Client: A helical glutamate on the target, a STAS domain-containing protein, meets both backbone and side chain of my antibody Fv. How does the rest fit?

Target: MNASRPVVTLDGDTLSVSGVIDPLTVVSVRQEGEKWIRASKTDLQVDLSAMGTAHSVVLSLLLCWHRLAVARSQALRFTGVSERLNSLAALSGLDRHLPGFSFQSSPENLHQS

Starting binder: VH: QVQLQESGPGLVKPSETLSLTCTVSGFSVTGAFLHWVRQAPGKGLEWLGVIFSGGQIHYNTPFTSRLTISVDTSKNQFSLKLSSVTAADTAVYYCARLGSGFRYHWGQGTLVTVSS VL: EIVLTQSPDFQSVTPKEKVTITCRASQSVNTNLHWYQQKPDQSPKLLIKHASTLMSGIPSRFSGSGSGTDFTLTINSLEAEDAATYYCQQTFSEPWTFGQGTKLEIK

The predicted pose of the binder on its target:
């Protein structure tokens, strides 16, 4: 019974993530997504809405995908980003760097650019 | 074909436990992203709770003391129990699955009436 | 919890007219805002995901826009079959919530 195993699929220009990504699965999921990104010639939407409960290790995976896409002059935009995942990204300062994440900082951070 | 069907008693007495089962086909309940939602007659939709793909269960805040959501992998079913019901719990109850690509699949709904 | 307020609550509409329904969130939901159609005695049907992405099989007369707190569902040329109640839903912050609904009827 592997129904919770994470899966990364490409349909058109949407890369969809489902299942649970944790420390045991993160490397294989990262590699699957990198394969799809390298095979694509278009900008991609990364849909996270069917992903299981967010784990902080997901952020390192998303950053790796983002950096690979940038190196290829390819844009990724993340959708289905939950408040929990967005908050985890904000704690690490990553929300400003991952398109599709909301920047939600204290009022003091609004004066920085 | 992905299908979900709610079943259970249509009438429940006040103070008793409302118990519903969602029977599914076309996917396994193990690792599925599953919801219960209800709709009181003539009213809007209210989210009750969810089982995430990893098995974690989150409940809407007003229901945390009364609601239990569970899975039976051998029967490919997931279930809802709502204890201490009142007339305010009269509603159509839906189960739903979130699939790949943000595609929801809904059951047809089942009306549960709470009345003596 | 995030409250979604739809406007209008009810509208009686002539076929072929343009209909606009709004959904305002009490705080930002990013683009995690979805639109459903519900006909009498039926379960809800997802029309638009993530504010503006039309679901497969949904007629192109439906469109959605917005982000943050202000969202709009548009039906550009109303058909008789579009008589239904429409709900917005946010999935940004738990508990996930729905708007109160907008009922459209045909004149």
């Amino acid at each position: 019974m592997n129904a919770s195993r994470p899966v990364v699929t490409l349909d058109g220009d949407t890369l969809s993530v489902s299942g649970v990504i944790d420390p045991l699965t993160v490397v294989s999921v990262r590699q699957e997504g990198e394969k799809w990104i390298r095979a694509s010639k278009t900008d991609l939407q990364v849909d996270l809405s069917a992903m299981g409960t967010a784990h902080s290790v997901v952020l390192s995976l998303l950053l790796c995908w983002h950096r690979l896409a940038v190196a290829r002059s390819q844009a990724l935009r993340f959708t289905g980003v939950s408040e929990r995942l967005n908050s985890l990204a904000a704690l690490s300062g990553l929300d400003r760097h991952l398109p599709g994440f909301s920047f939600q900082s204290s009022p003091e951070n609004l004066h920085q650019s | 074909q992905v299908q979900l069907q709610e079943s259970g008693p249509g009438l429940v007495k006040p103070s008793e436990t409302l118990s519903l089962t969602c029977t599914v086909s076309g996917f396994s309940v193990t690792g599925a992203f599953l919801h219960w939602v209800r709709q009181a007659p003539g009213k809007g939709l209210e989210w009750l709770g969810v089982i995430f793909s990893g098995g974690q269960i989150h409940y809407n805040t007003p229901f945390t003391s009364r609601l239990t959501i569970s899975v039976d992998t051998s029967k490919n079913q997931f279930s809802l129990k709502l204890s201490s019901v009142t007339a305010a719990d009269t509603a159509v109850y839906y189960c739903a699955r979130l699939g790949s690509g943000f595609r929801y699949h809904w059951g047809q709904g089942t009306l549960v009436t709470v009345s003596s | 919890e995030i409250v979604l307020t739809q406007s209008p609550d009810f509208q009686s509409v002539t076929p072929k007219e343009k209909v606009t329904i709004t959904c305002r969130a009490s705080q930002s939901v990013n683009t995690n805002l979805h639109w459903y159609q519900q006909k009498p005695d039926q379960s809800p049907k997802l029309l638009i995901k993530h504010a503006s992405t039309l679901m497969s099989g949904i007629p192109s007369r439906f469109s959605g826009s917005g982000s943050g707190t202000d969202f709009t569902l548009t039906i550009n040329s109303l058909e008789a079959e579009d008589a239904a109640t429409y709900y917005c839903q946010q999935t940004f912050s738990e508990p996930w919530t729905f708007g109160q609904g907008t009922k459209l009827e045909i004149k």

Consultant: That is target Glu83, against light chain (LC) Phe92 and Ser93. The heavy chain (HC) covers the target loop from Ser49 to Thr53. Numbering runs sequentially along each chain. All structures and binding effects here come from computation, not experiment. Each step modifies the parent, meaning the best design so far.

Client: HC Gly31 in CDR-H1 grazes target Ser4. After G31N, how well does the antibody bind?

Consultant: Probably less well, so the parent stays. No reliable pose emerges, though a side chain may crowd this spot.

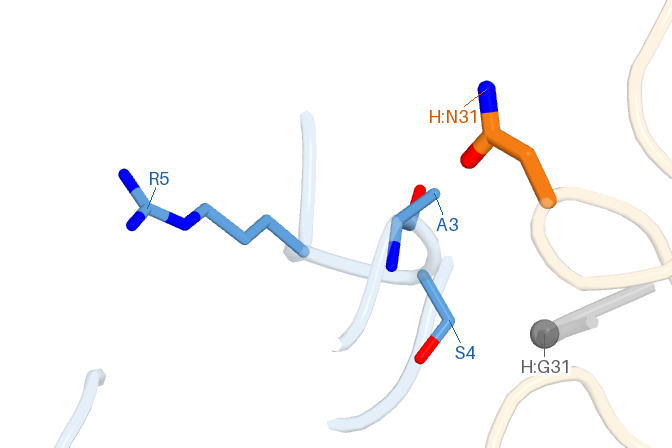
HC G31N near target Ala3, Ser4 and Arg5, with the old residue gray, the new orange and the target blue. Only one of the repeated predictions is pictured each time, with dashes for its possible hydrogen bonds; the discussion ignores those that don't recur across predictions.

Client: HC Gly101 brushes target Ser16, and LC Asn32 hydrogen-bonds to the target's Val81 backbone. With HC G101D/LC N32D, would the complex be more or less stable?

Consultant: Less stable, by prediction. Aspartate lacks asparagine's hydrogen-bond donor, but either replacement could be responsible.

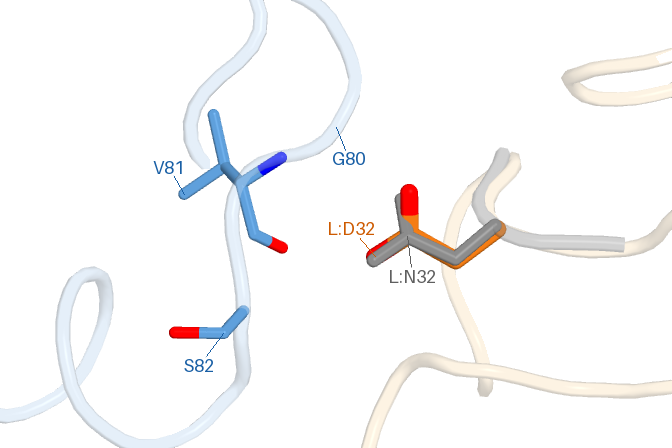
LC N32D overlaid on the parent's pose, beside target Gly80, Val81 and Ser82.

Client: Back at HC Gly31, beside target Ser4, what happens with G31L?

Consultant: Predicted binding weakens. Polar and hydrophobic replacements both lose, suggesting that glycine's smallness or backbone freedom matters.

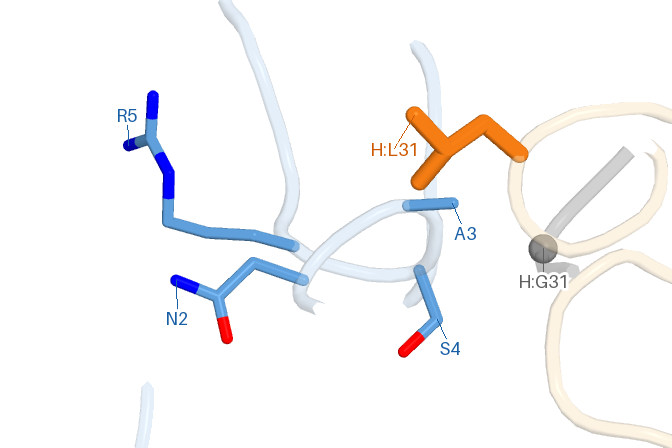
HC G31L overlaid on the parent's pose, beside target Asn2 through Arg5.

Client: HC Ser100 lightly touches target Thr9 and Ser16, and HC Gly101 brushes the latter. Does S100T/G101N damage the interface?

Consultant: Yes, binding likely suffers. Extra bulk may distort CDR-H3, though there is no dependable pose to show it.

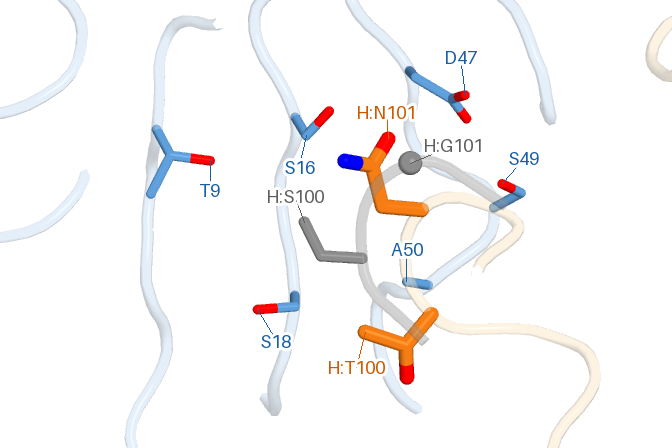
HC S100T/G101N overlaid on the parent's pose, near target Thr9, Ser16, Asp47 and Ser49.

Client: HC Phe102 in CDR-H3 rests against target Ser49. How is binding after F102M?

Consultant: Probably better, and this becomes the parent. Methionine only skims target Asp11, while LC Phe92 loses its packing against target Asn86, so the contacts don't explain the gain.

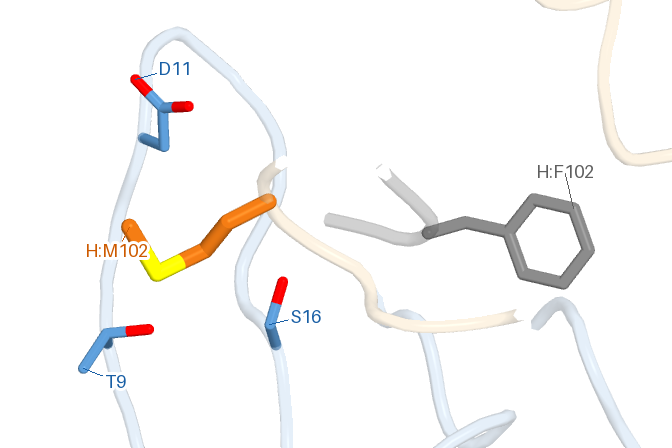
HC F102M, with the old binder overlaid on the new pose, near target Thr9, Asp11 and Ser16.

Client: HC Gly31 borders target Ser4, and LC Ser93 hydrogen-bonds to target Glu83. Would HC G31M/LC S93G make the complex more or less stable?

Consultant: Much less stable, as modelled. One replacement puts bulk at that glycine again, and the other removes a hydroxyl suited to a carboxylate. Both may contribute.

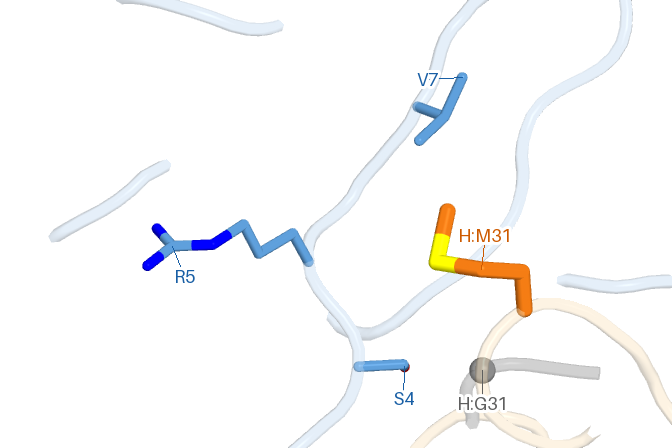
HC G31M overlaid on the parent's pose, beside target Ser4, Arg5 and Val7.

Client: LC Thr31 just reaches target Arg77, and LC Ser93 bonds to target Glu83. What happens if we go with T31D/S93N?

Consultant: Expected binding falls sharply. An acid near arginine sounds attractive, but any benefit may be outweighed by disturbing the serine's bond.

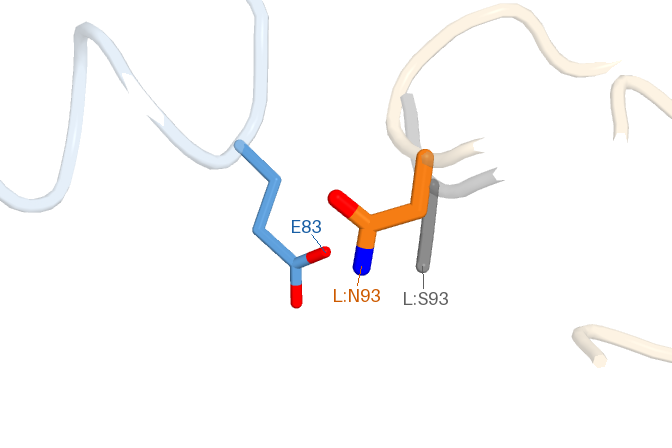
LC S93N overlaid on the parent's pose, beside target Glu83.

Client: LC Asn30 in CDR-L1 hydrogen-bonds to the target at Ser102 and the Gly100 backbone. Can you tell me whether N30Q harms the interface?

Consultant: Yes, binding likely suffers badly. Glutamine carries the same amide one carbon farther out, so those bonds probably depend on exact reach.

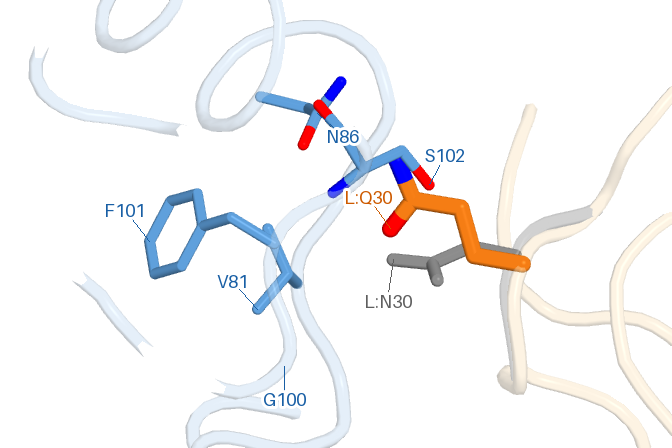
LC N30Q overlaid on the parent's pose, near target Gly100, Phe101 and Ser102.

Client: HC Phe52 in CDR-H2 lies against target Gly52. How well does F52V bind?

Consultant: Probably far less well. Glycine leaves its backbone accessible to a flat ring, and short, branched valine presumably cannot cover it.

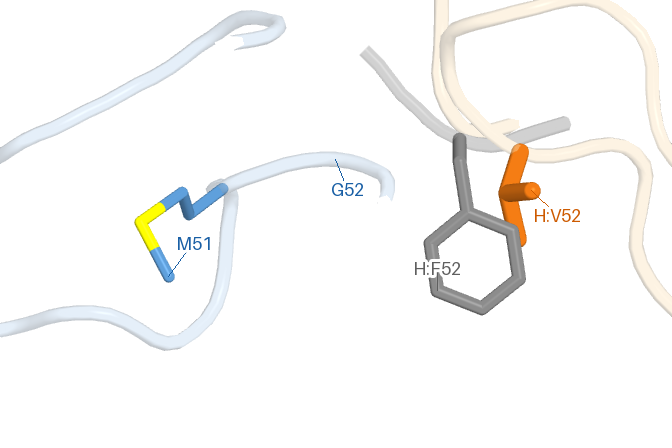
HC F52V beside target Met51 and Gly52.

Client: LC Asn30 bonds to target Gly100 and Ser102, while LC Thr31 grazes target Arg77. Would N30Y/T31E raise or lower stability?

Consultant: Predicted stability drops steeply. Tyrosine probably cannot reproduce the small amide's bonds, although the glutamate's effect cannot be separated out.

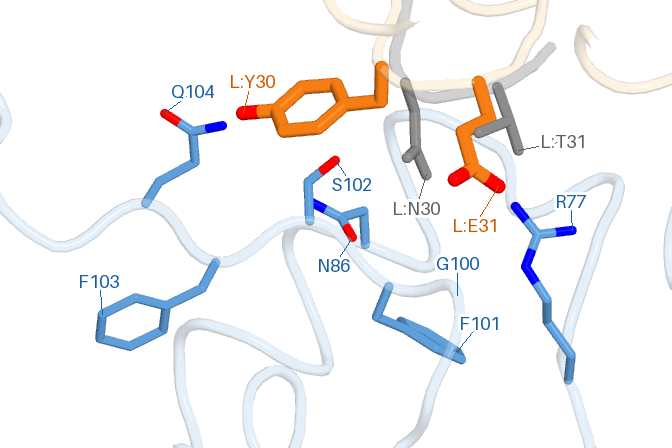
LC N30Y/T31E overlaid on the parent's pose, near target Arg77, Gly100 and Ser102.

Client: LC Asn32 sits against target Gly80 and bonds to the neighbouring Val81 backbone. What does N32K do?

Consultant: Binding is expected to get much weaker. Lysine is likely too long for this close approach, and its charge would be costly to bury.

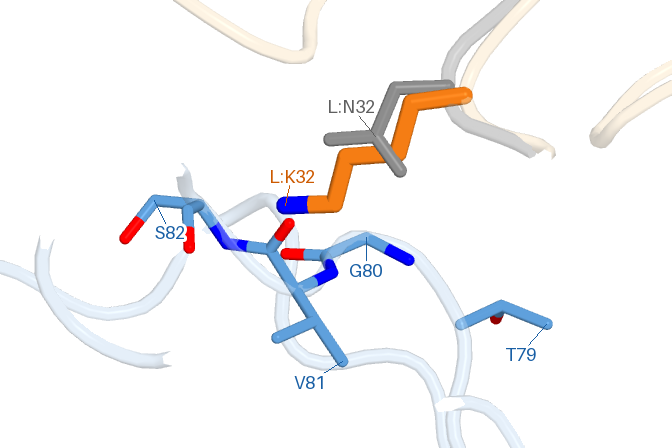
LC N32K overlaid on the parent's pose, beside target Thr79 through Ser82.

Client: HC Ser53 in CDR-H2 hydrogen-bonds to the target's Ala50 backbone. Does S53I damage the interface?

Consultant: No, it likely benefits binding, and it joins F102M in the parent. Isoleucine packs against target Ser4, Ser18 and Gly19. HC Thr30 gains a backbone hydrogen bond to target Ser4, while HC Phe52 and Gln56 gain packing against target Ala50 and Thr53, respectively. The broader fit seems to outweigh the lost bond.

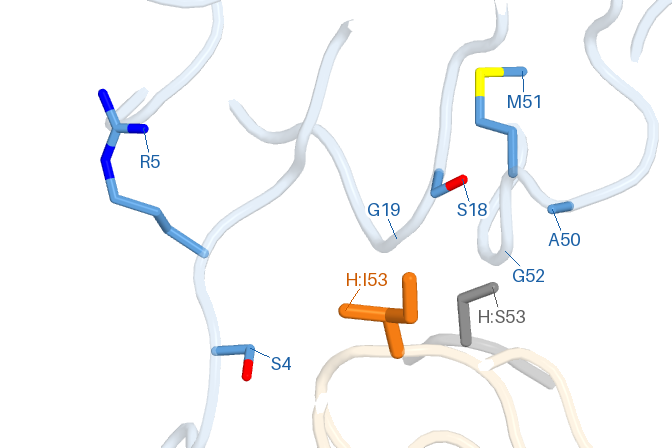
HC S53I among target Ser4, Ser18, Gly19 and Ala50.

Client: HC His58 has no persistent target contact, and LC Asn32 holds target Gly80 and Val81. How is binding after HC H58E/LC N32Q?

Consultant: Probably far worse. The longer amide may overshoot its backbone partner, but the new HC charge could also hurt.

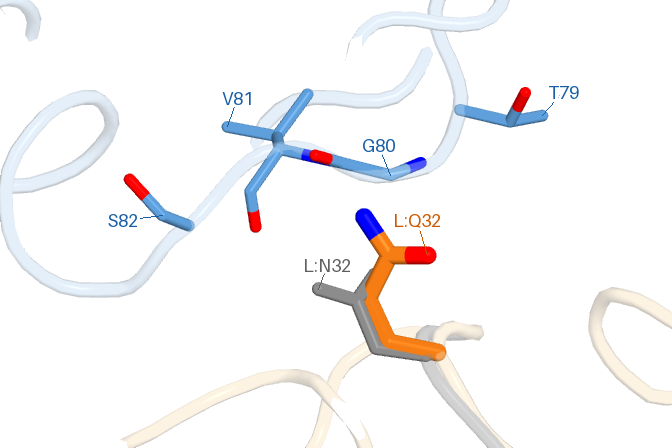
LC N32Q overlaid on the parent's pose, beside target Thr79 through Ser82.

Client: HC Ser100 now lacks a steady contact. LC Phe92 in CDR-L3 covers target Ser82, Glu83 and Asn86, bonding backbone to backbone with Glu83. Would HC S100P/LC F92Y leave the complex more or less stable?

Consultant: More stable, by prediction, so both carry forward. Proline skims target Thr9, Asp11 and Ser16. Tyrosine keeps the backbone bond and lies along target Val81 through Glu83. HC Arg103 gains a salt bridge to target Asp11, although HC packing against target Gly19, Ser49 and Thr53 is lost. Proline may stiffen CDR-H3 usefully, but neither replacement is tested alone.

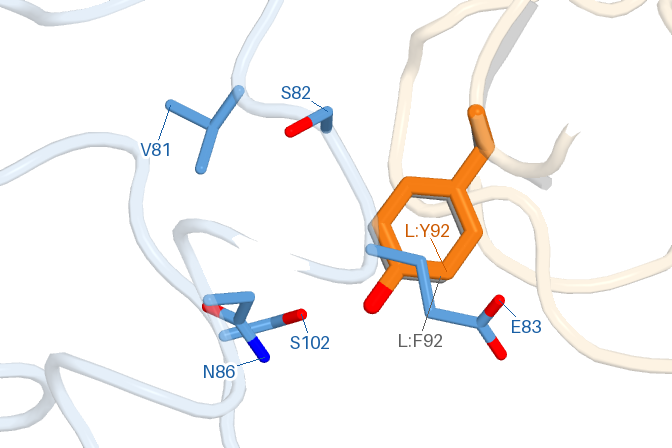
LC F92Y beside target Val81, Ser82, Glu83 and Asn86.

Client: With HC Pro100 skimming those target strands and LC Tyr92 against target Val81 through Glu83, what happens with HC P100L/LC Y92N?

Consultant: Modelled binding gets much weaker. Losing proline's rigidity, the aromatic surface or both could explain it.

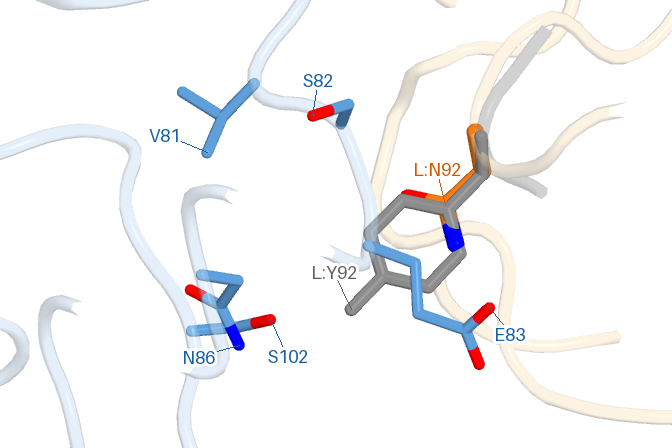
LC Y92N overlaid on the parent's pose, near target Ser82, Glu83 and Asn86.

Client: HC Ile53 contacts target Ser4 and Ser18, and LC Tyr92 packs and bonds at target Glu83. Does HC I53L/LC Y92P hurt the interface?

Consultant: Yes, binding likely suffers greatly. Proline has neither an aromatic ring nor a backbone NH, and leucine's different branching may also fit poorly.

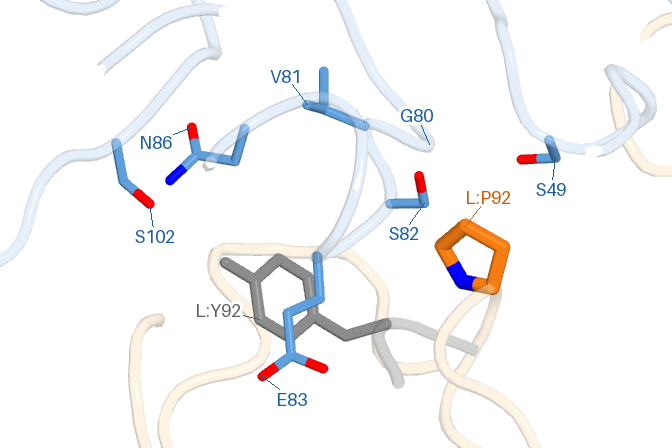
LC Y92P overlaid on the parent's pose, near target Val81, Ser82, Glu83 and Asn86.

Client: HC Phe33 in CDR-H1 rests on target Ala50, and HC Met102 grazes target Asp47 and Ser49. After F33P/M102F, how well does it bind?

Consultant: Probably better, and both are kept. Proline retains the Ala50 contact, and the restored phenylalanine packs against Ser49. HC Leu98 and Pro100 now pack against target Ala50 and Thr9, respectively. A smaller residue at HC 33 may let CDR-H3 settle closer, though the credit cannot be divided. Since methionine wins in the earlier parent, the preference at HC 102 may depend on its surroundings.

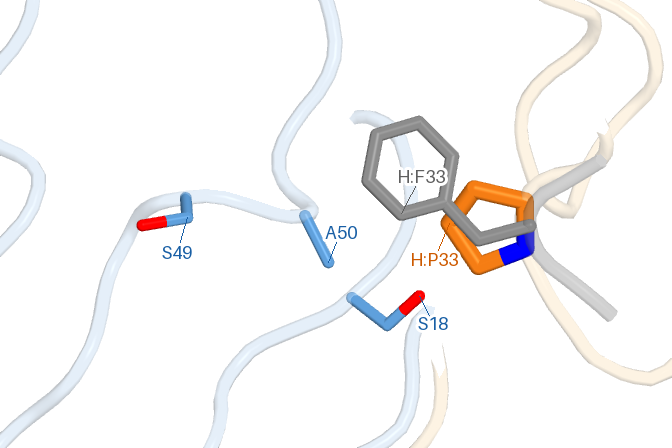
HC F33P near target Ser18, Ser49 and Ala50.

Client: Which design ranks highest overall?

Consultant: This one, predicted to bind far better than the start, from which it differs by HC F33P/S53I/S100P and LC F92Y.

Its sequence: VH: QVQLQESGPGLVKPSETLSLTCTVSGFSVTGAPLHWVRQAPGKGLEWLGVIFIGGQIHYNTPFTSRLTISVDTSKNQFSLKLSSVTAADTAVYYCARLGPGFRYHWGQGTLVTVSS VL: EIVLTQSPDFQSVTPKEKVTITCRASQSVNTNLHWYQQKPDQSPKLLIKHASTLMSGIPSRFSGSGSGTDFTLTINSLEAEDAATYYCQQTYSEPWTFGQGTKLEIK

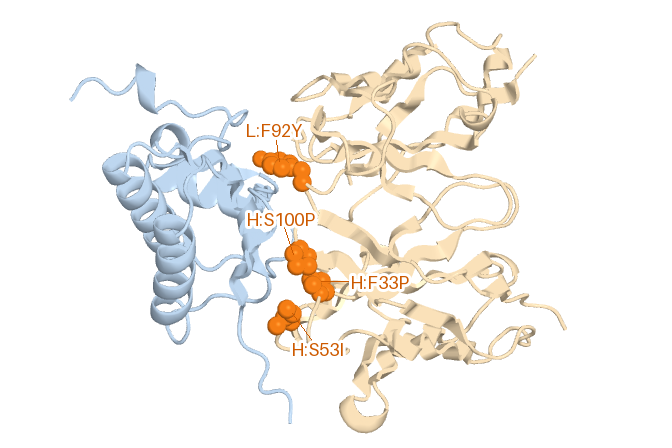
The final complex, with the target pale blue, the binder pale orange and side chains differing from the start as orange spheres.

Client: So what does this target want from a binder?

Consultant: On the LC, the predictions favor short polar side chains with precise reach: Asn30 and Asn32 for the target backbone at Gly100 and Val81, and Ser93 for target Glu83. They favor an aromatic at LC 92, where the final tyrosine also hydrogen-bonds to target Asn86. LC His50, never varied, bonds to target Asp47.

On the HC, they favor close hydrophobic packing: Phe52 over target Ala50 through Gly52, Ile53 against target Ser4, Pro33 and Leu98 on target Ala50, Pro100 on target Thr9 and, in this setting, Phe102 on target Ser49. Around these, HC Gln56 and His58 bond to target Thr53, and HC Arg103 pairs with target Asp11.

They disfavor replacing HC Gly31, shrinking HC Phe52 and lengthening either LC asparagine. On evidence from paired replacements only, they also disfavor adding acids to CDR-L1 or giving up HC Gly101, LC Ser93 or the ring at LC 92.